Client: The target is the Mor transcription activator domain-containing protein from Bacteroidales.

Target sequence: MTIYEILSFNKELLQRLFNAGIRTSDCLYVDLFDDYTRMRAAGEKTTYIVAVLSDKYALSERKVYGIIRYLSSDCIGRAVQGQA

Starting binder: MNAYEREMLIFKVRTKVEQVKLVLRLIKMYKAPKPPSKRAKIIIRRLLKIAREVIEEAKDLIREARGHSKKARRVAREALKELEEEMKEYERLQ

Computed backbone of the complex, before any changes:
């Protein structure tokens, strides 16, 4: 089996996912989101989670916040308006 | 079936089961927000359709592998066990 055959076989799924509306970046950050979900279930604060994931994945904290917000509805955002 | 064709089939069986797992992980990811956005609902619906398709593709490859060498049959049996667990998860996600 050639490397080309391996890549071609997996590319077929990626094309279907892209056509469904998945961005290719979503697939790349699945592991990051799994970590985020696990740490939230363990009760960790979001600021701590973002710092840990920023270091683990070599991404800025701004980028990590953006990934998390894009991949999950901001269920916290409405509680923040008008309050500190 | 020659050795090349056997190894290709084994690769396809194993890879297709991993593809089912990936699609289900993506569905779980998009379902995590409560409530999901309108766009997330559309993507989830499309992903559920893809998951069904990939599960059927996995079943077909497993069935093909069972009709060949001892090695391919063993791989098919192992893959079927994994796929059955993923099918339970798929039903839960619907």
């Amino acid at each position: 089996m050639t490397i080309y055959e391996i890549l071609s076989f997996n590319k077929e799924l990626l094309q279907r996912l892209f056509n469904a509306g998945i961005r290719t970046s979503d697939c790349l950050y699945v592991d990051l989101f799994d970590d985020y979900t696990r740490m939230r279930a363990a009760g960790e604060k979001t600021t701590y989670i973002v710092a840990v994931l920023s270091d683990k994945y070599a991404l800025s904290e701004r980028k990590v916040y953006g990934i998390i917000r894009y991949l999950s509805s901001d269920c916290i955002g409405r509680a923040v308006q008008g309050q500190a | 079936m020659n050795a090349y064709e056997r190894e290709m089939l084994i690769f396809k069986v194993r890879t297709k089961v991993e593809q089912v797992k990936l699609v289900l992980r993506l569905i779980k990811m998009y379902k995590a927000p409560k409530p999901p956005s309108k766009r997330a609902k559309i993507i989830i619906r499309r992903l559920l359709k893809i998951a069904r398709e990939v599960i059927e593709e996995a079943k077909d490859l497993i069935r093909e592998a069972r009709g060949h060498s001892k090695k391919a049959r063993r791989v098919a049996r192992e893959a079927l066990k994994e796929l059955e667990e993923e099918m339970k998860e798929y039903e839960r996600l619907q």

Consultant: All structures and binding effects here are computed estimates, untested by experiment.

Client: Round one is P35R+L47A. The binder's Pro35 has no steady contact, and its Leu47 rests on target Ile22. What happens?

Consultant: The pair is predicted to bind better and becomes the template. Arg35 finds no partner and Ala47 only grazes Ile22, but binder Leu26 now meets Ile22, and binder Arg25 and Met29 reach target Val30. A smaller side chain may let the first helix settle closer.

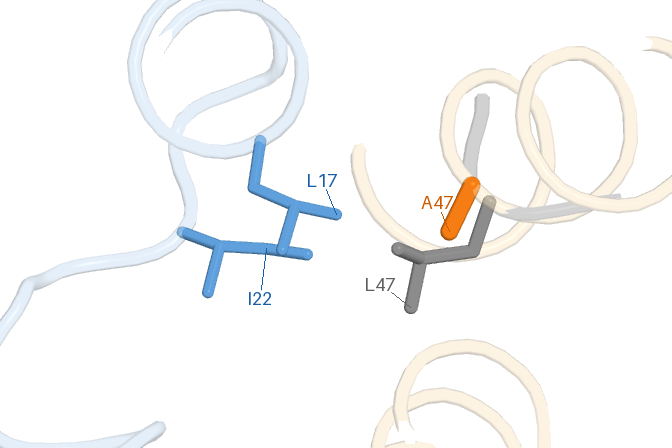
L47A beside target Leu17 and Ile22, with the old side chain gray, the new one orange and target residues blue. In every panel, a dashed line is a polar contact in that particular model; only those that persist from model to model count as bonds in the text.

Client: And L22I+E57R? Leu22 brushes target Leu13 and Val30, while Glu57 forms a salt bridge with target Arg16.

Consultant: It ranks far lower, with no reliable bound structure. Placing a positive charge opposite Arg16 is a plausible cause.

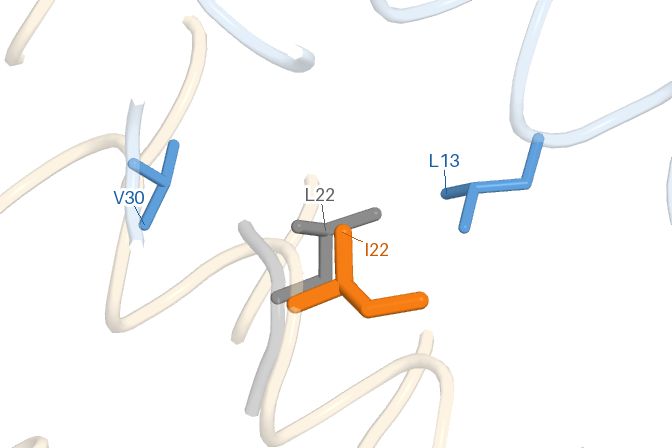
L22I near target Leu13 and Val30.

Client: Y30R+E57M changes that glutamate too, plus Tyr30, which lies against target Ile22 and hydrogen-bonds to target Asp26.

Consultant: This greatly underperforms in silico, and its placement is uncertain. Losing either the ring or the salt bridge could explain it.

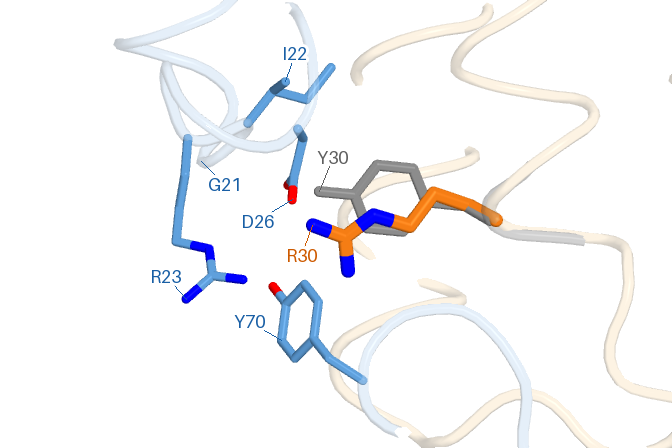
Y30R laid onto the earlier design's pose, near target Ile22 and Asp26.

Client: What about K16Q+R25W? Lys16 touches target Phe9 near the like-charged Arg16. Arg25 contacts target Val30 and bridges to Asp31 and Asp34.

Consultant: It is predicted to bind much worse, without a dependable pose. Tryptophan cannot pair with those aspartates, which may outweigh any relief from repulsion.

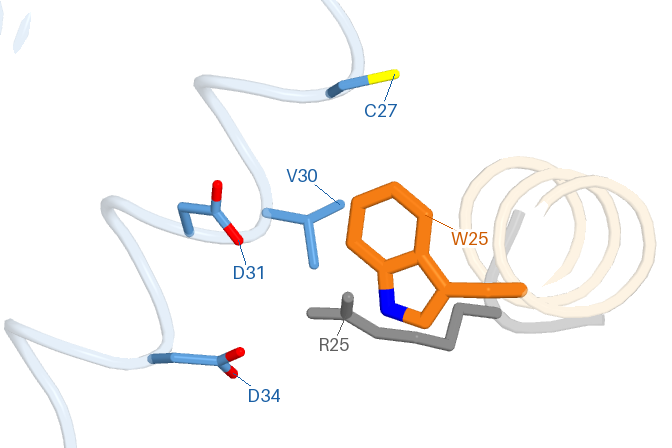
R25W near target Val30, Asp31 and Asp34.

Client: Next is Q19L+A32R+L61F. On the target, Gln19 hydrogen-bonds to Asn10 and touches Leu13, Ala32 meets Phe33, and Leu61 skims Phe9.

Consultant: The trio ranks far worse and yields no convincing complex. Leucine cannot make the glutamine's hydrogen bond, but any of the three could be responsible.

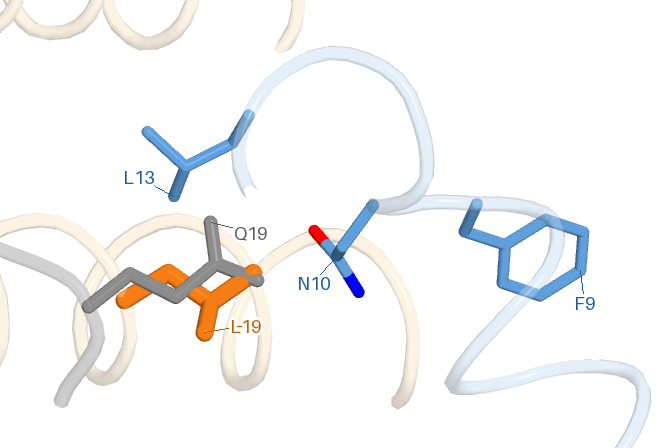
Q19L near target Phe9, Asn10 and Leu13.

Client: How does L22F do alone, given Leu22's faint contact with target Leu13 and Val30?

Consultant: It ranks about level, so the template stays. The ring reaches target Leu17, Cys27 and Val30, suggesting room for bulk but little reward for extra packing alone.

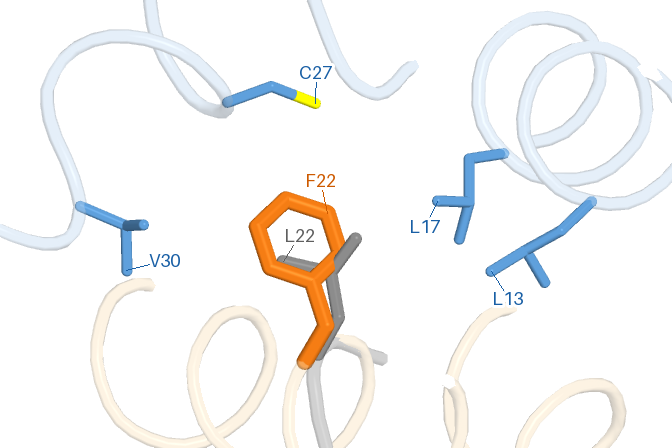
L22F among target Leu13, Leu17, Cys27 and Val30.

Client: In K31Q+A32Y+P36K, only Ala32 starts with a steady contact, to target Phe33. How does it fare?

Consultant: It outperforms the template in silico and replaces it. Tyr32 spreads across target Phe33, Thr37 and Ser72, while the other two still lack partners. The broad ring probably helps, though it is not isolated here.

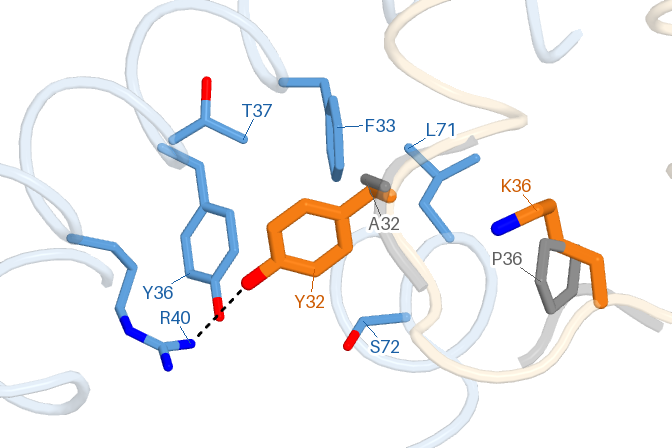
A32Y and P36K, with target Phe33, Thr37 and Ser72.

Client: Then K28F+I43L+R46Q. Lys28 grazes target Thr37, Ile43 sits on target Gly21 and Ile22, and Arg46 touches target Ala20, hydrogen-bonding to its backbone.

Consultant: Predicted binding is essentially unchanged, and the template stands. The replacements keep the same neighbors, although that hydrogen bond goes and binder Leu26 leaves Ile22. These positions seem fairly tolerant.

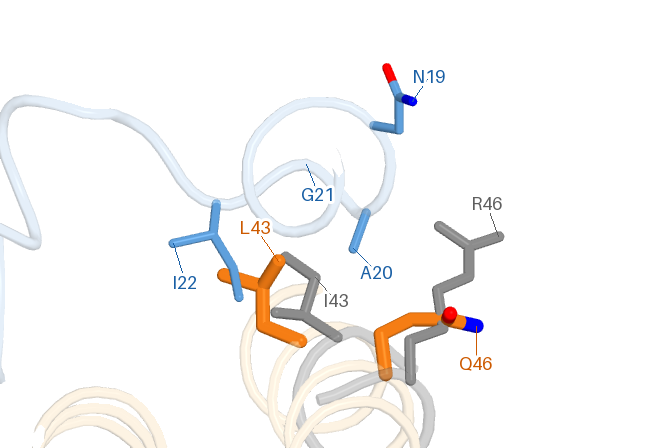
I43L and R46Q near target Ala20, Gly21 and Ile22.

Client: What of L26W+R39Q? Leu26 nestles among target Leu17, Ile22, Cys27 and Val30, and Arg39 just reaches target Gly21.

Consultant: It is predicted to weaken binding sharply, and no trustworthy pose emerges. Tryptophan may be too large for a hollow that leucine already fills.

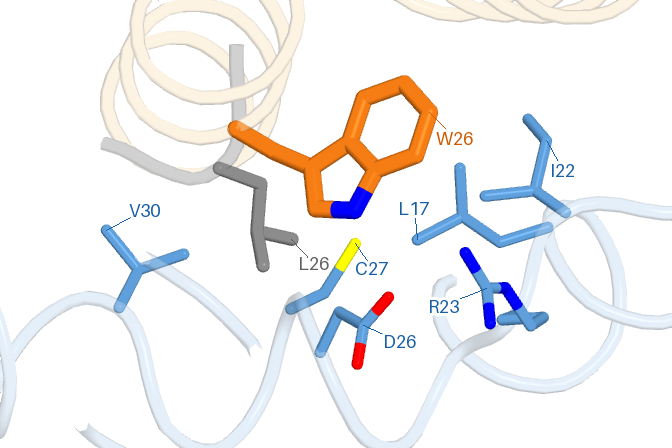
L26W among target Leu17, Ile22, Cys27 and Val30.

Client: Y4R+Y32R swaps two tyrosines. Tyr4 hydrogen-bonds to target Glu5, and Tyr32 covers target Phe33, Thr37 and Ser72.

Consultant: That ranks much lower. Arg4 holds no steady contact and Arg32 keeps only Phe33, so lost contact at either site could matter.

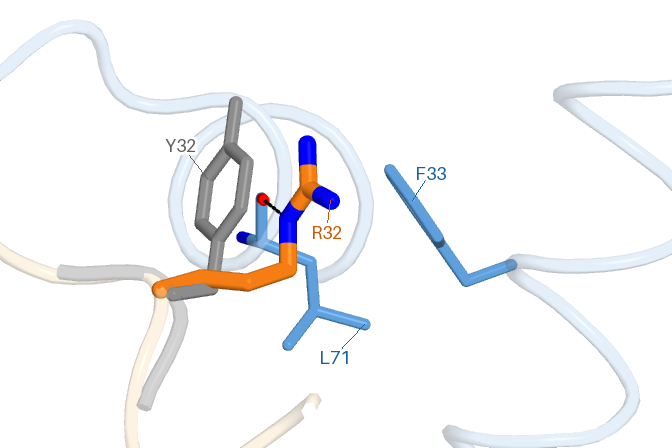
Y32R near target Phe33 and Leu71, with the old binder laid onto the new pose.

Client: And Y4R by itself, replacing the tyrosine bonded to target Glu5?

Consultant: This is predicted to strengthen binding and is carried forward. Arg4 forms a salt bridge with Glu5, likely a firmer link, and binder Val23 gains target Leu17. That points to Y32R as the previous round's problem.

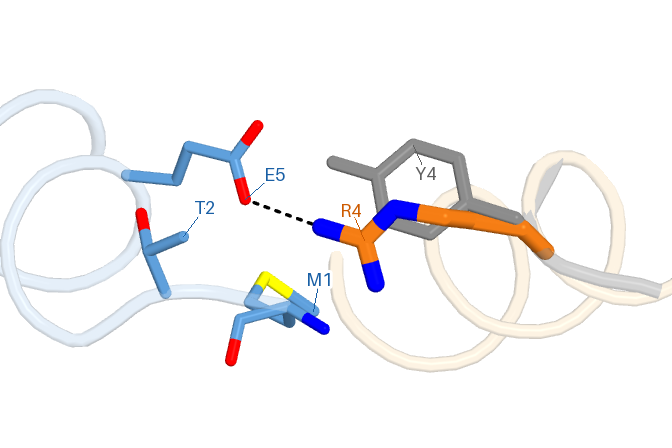
Y4R near target Met1, Thr2 and Glu5.

Client: Consider L22Y+I50T. Leu22 lightly touches target Leu13, Leu17 and Val30, while Ile50 leans on target Arg16 and Leu17.

Consultant: The pair ranks higher, giving a new template. Tyr22 packs as phenylalanine did and also hydrogen-bonds to the target's Cys27 backbone. Thr50 makes little contact, and binder Arg46 loses its backbone bond. The tyrosine hydroxyl may be the difference, but I50T could contribute.

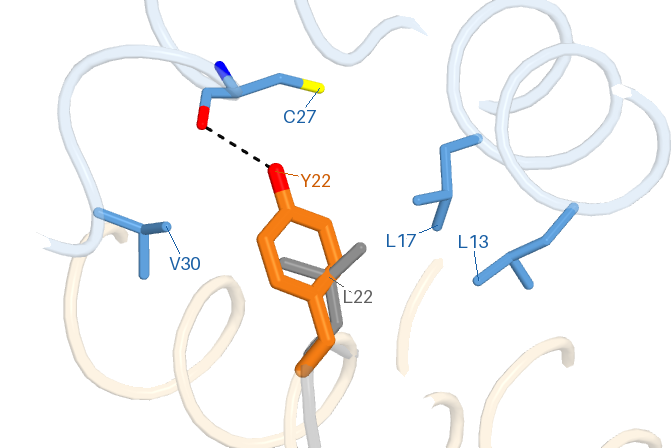
L22Y among target Leu17, Cys27 and Val30.

Client: How about K12F+M29Y+Y30F? On the target, Lys12 touches Phe9, and Met29 contacts Asp26, Tyr29, Val30, Phe33 and Leu71. Tyr30 bonds to Asp26 and meets Ile22, Ile76 and Gly77.

Consultant: It underperforms badly in silico, and the binder shifts. Phe12 adds target Met1, and the binder's new Tyr29 bonds to Asp26 but loses Phe33. Phe30 merely touches Asp26, and binder Arg4's salt bridge breaks. The new rings may disturb the overall fit.

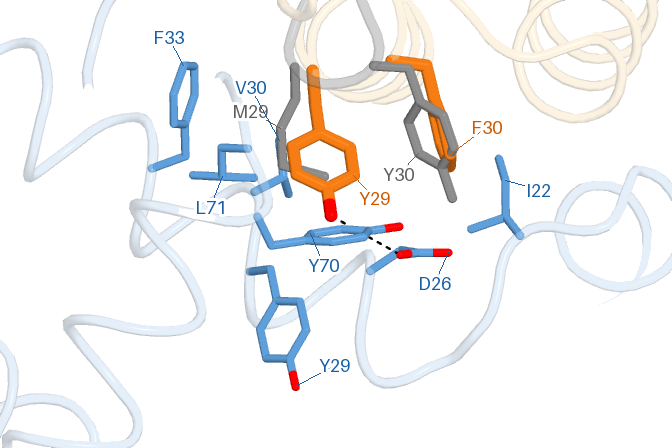
M29Y and Y30F near target Asp26, Val30, Phe33 and Leu71.

Client: Y32M+E53Q alters the ring on target Phe33, Thr37 and Ser72, and Glu53's salt bridge to target Arg16. What follows?

Consultant: Predicted binding is far worse. Met32 retains only Phe33, Gln53 hardly reaches Arg16, and binder Tyr30 and Pro33 lose contacts with a target loop. Reduced coverage and lost charge pairing could both contribute.

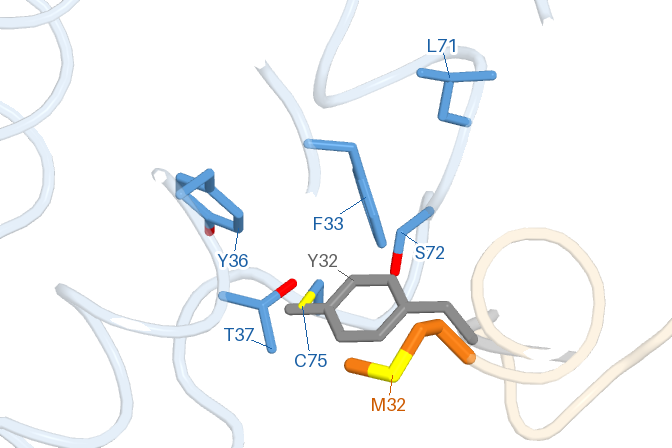
Y32M near target Phe33, Thr37 and Ser72.

Client: And R4G+K12M, where Arg4 pairs with target Glu5 and Lys12 lies on target Phe9?

Consultant: It ranks worse. Met12 keeps Phe9, but Gly4 has no partner, and binder Gln19 loses its bond to target Asn10. The missing salt bridge is a likely factor, and glycine may also loosen the helix.

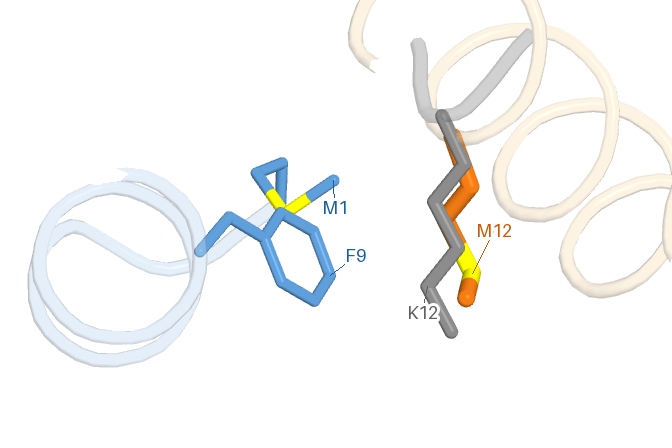
K12M near target Met1 and Phe9.

Client: What about Y30F+I43L? Tyr30 bonds to target Asp26 and contacts Ile22, Ile76 and Gly77. Ile43 now touches target Gly21 and Gly77.

Consultant: The prediction is for much weaker binding. Phe30 stays against Ile22 and Asp26 but loses the hydrogen bond, Ile76 and Gly77, while Leu43 trades Gly77 for Ile22. Since I43L appeared in a neutral round, the missing hydroxyl is the likelier cause.

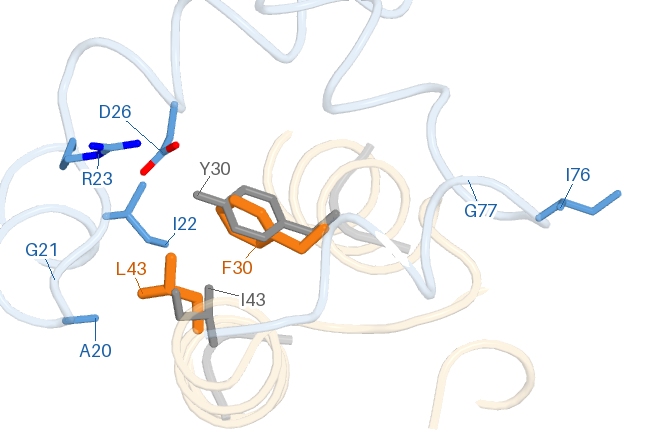
Y30F and I43L near target Ile22, Asp26, Ile76 and Gly77.

Client: Y30W changes only that tyrosine, with its bond to target Asp26 and packing on Ile22, Ile76 and Gly77.

Consultant: It ranks lower. Trp30 preserves the bond and Ile22 but exchanges Ile76 and Gly77 for target Cys75, and binder Arg39 loses its hydrogen bond to the Gly77 backbone. Shape apparently matters alongside hydrogen bonding.

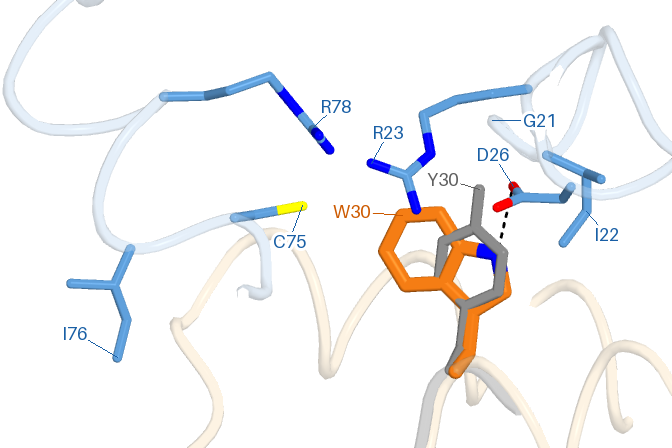
Y30W near target Ile22, Asp26, Cys75 and Ile76.

Client: How does R25M+R46K compare? Arg25 touches target Val30 and pairs with Asp31 and Asp34, while Arg46 rests on target Ala20.

Consultant: It is predicted to bind far worse. Met25 keeps Val30 and Lys46 keeps Ala20, but both salt bridges vanish. As with tryptophan, an uncharged residue seems poorly suited to this acidic patch.

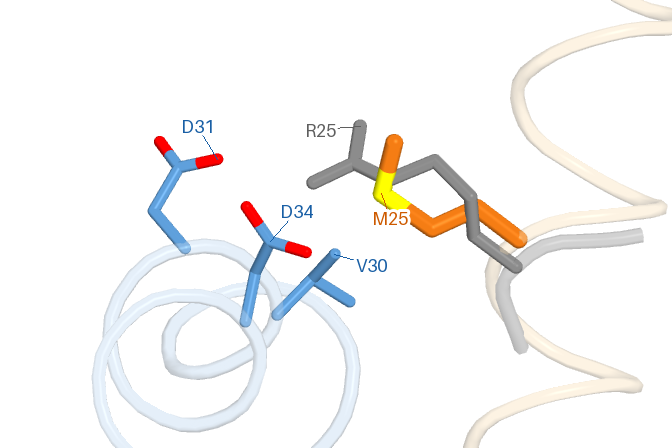
R25M near target Val30, Asp31 and Asp34.

Client: And Y32I+A40W? Tyr32 spans target Phe33, Thr37 and Ser72, and Ala40 brushes target Ile76.

Consultant: This ranks far below the template. Ile32 only skims target Leu71, Trp40 only skims target Tyr70, and binder Met29 and Tyr30 lose packing. Isoleucine probably cannot cover the ring's area, though the tryptophan may interfere too.

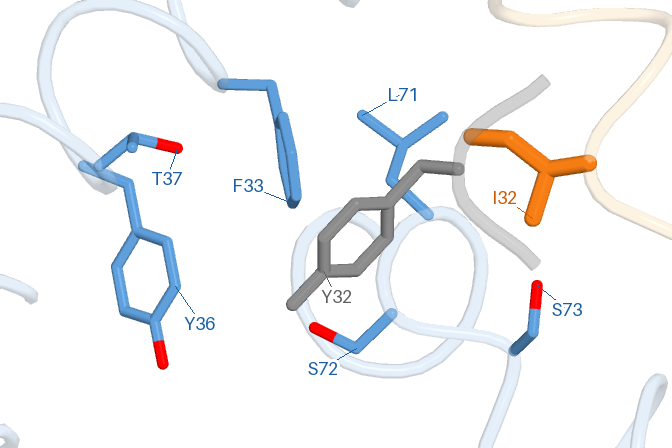
Y32I near target Phe33, Thr37, Leu71 and Ser72.

Client: Which design is best overall?

Consultant: The round twelve template, carrying Y4R+L22Y+K31Q+A32Y+P35R+P36K+L47A+I50T. It ranks far higher than the start and has a confidently predicted interface.

Final binder: MNAREREMLIFKVRTKVEQVKYVLRLIKMYQYPKRKSKRAKIIIRRALKTAREVIEEAKDLIREARGHSKKARRVAREALKELEEEMKEYERLQ

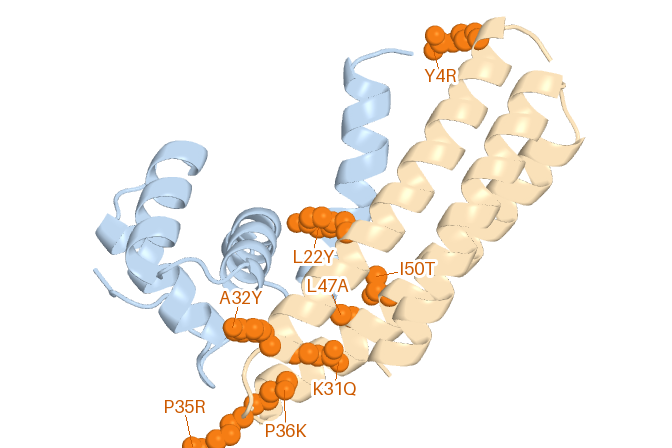
The final complex, with the target pale blue, the binder pale orange and changed side chains as orange spheres.

Client: So what does this target want?

Consultant: The predictions favor a first helix that lays Met8, Phe11 and Val23 along the target's Met1, Phe9 and Leu13, with Leu26 and Met29 around target Val30. They favor binder tyrosines at 22 and 30, bonding to the target's Cys27 backbone and Asp26, and at 32, covering target Phe33, Thr37 and Ser72.

Polar partners complete the interface: binder Arg4 for target Glu5, Gln19 for Asn10, Arg25 for Asp31 and Asp34, and Glu53 and Glu57 for Arg16. The predictions argue against removing those charges, putting tryptophan at 26, or replacing Tyr30 or Tyr32, although most of that evidence comes from combined changes.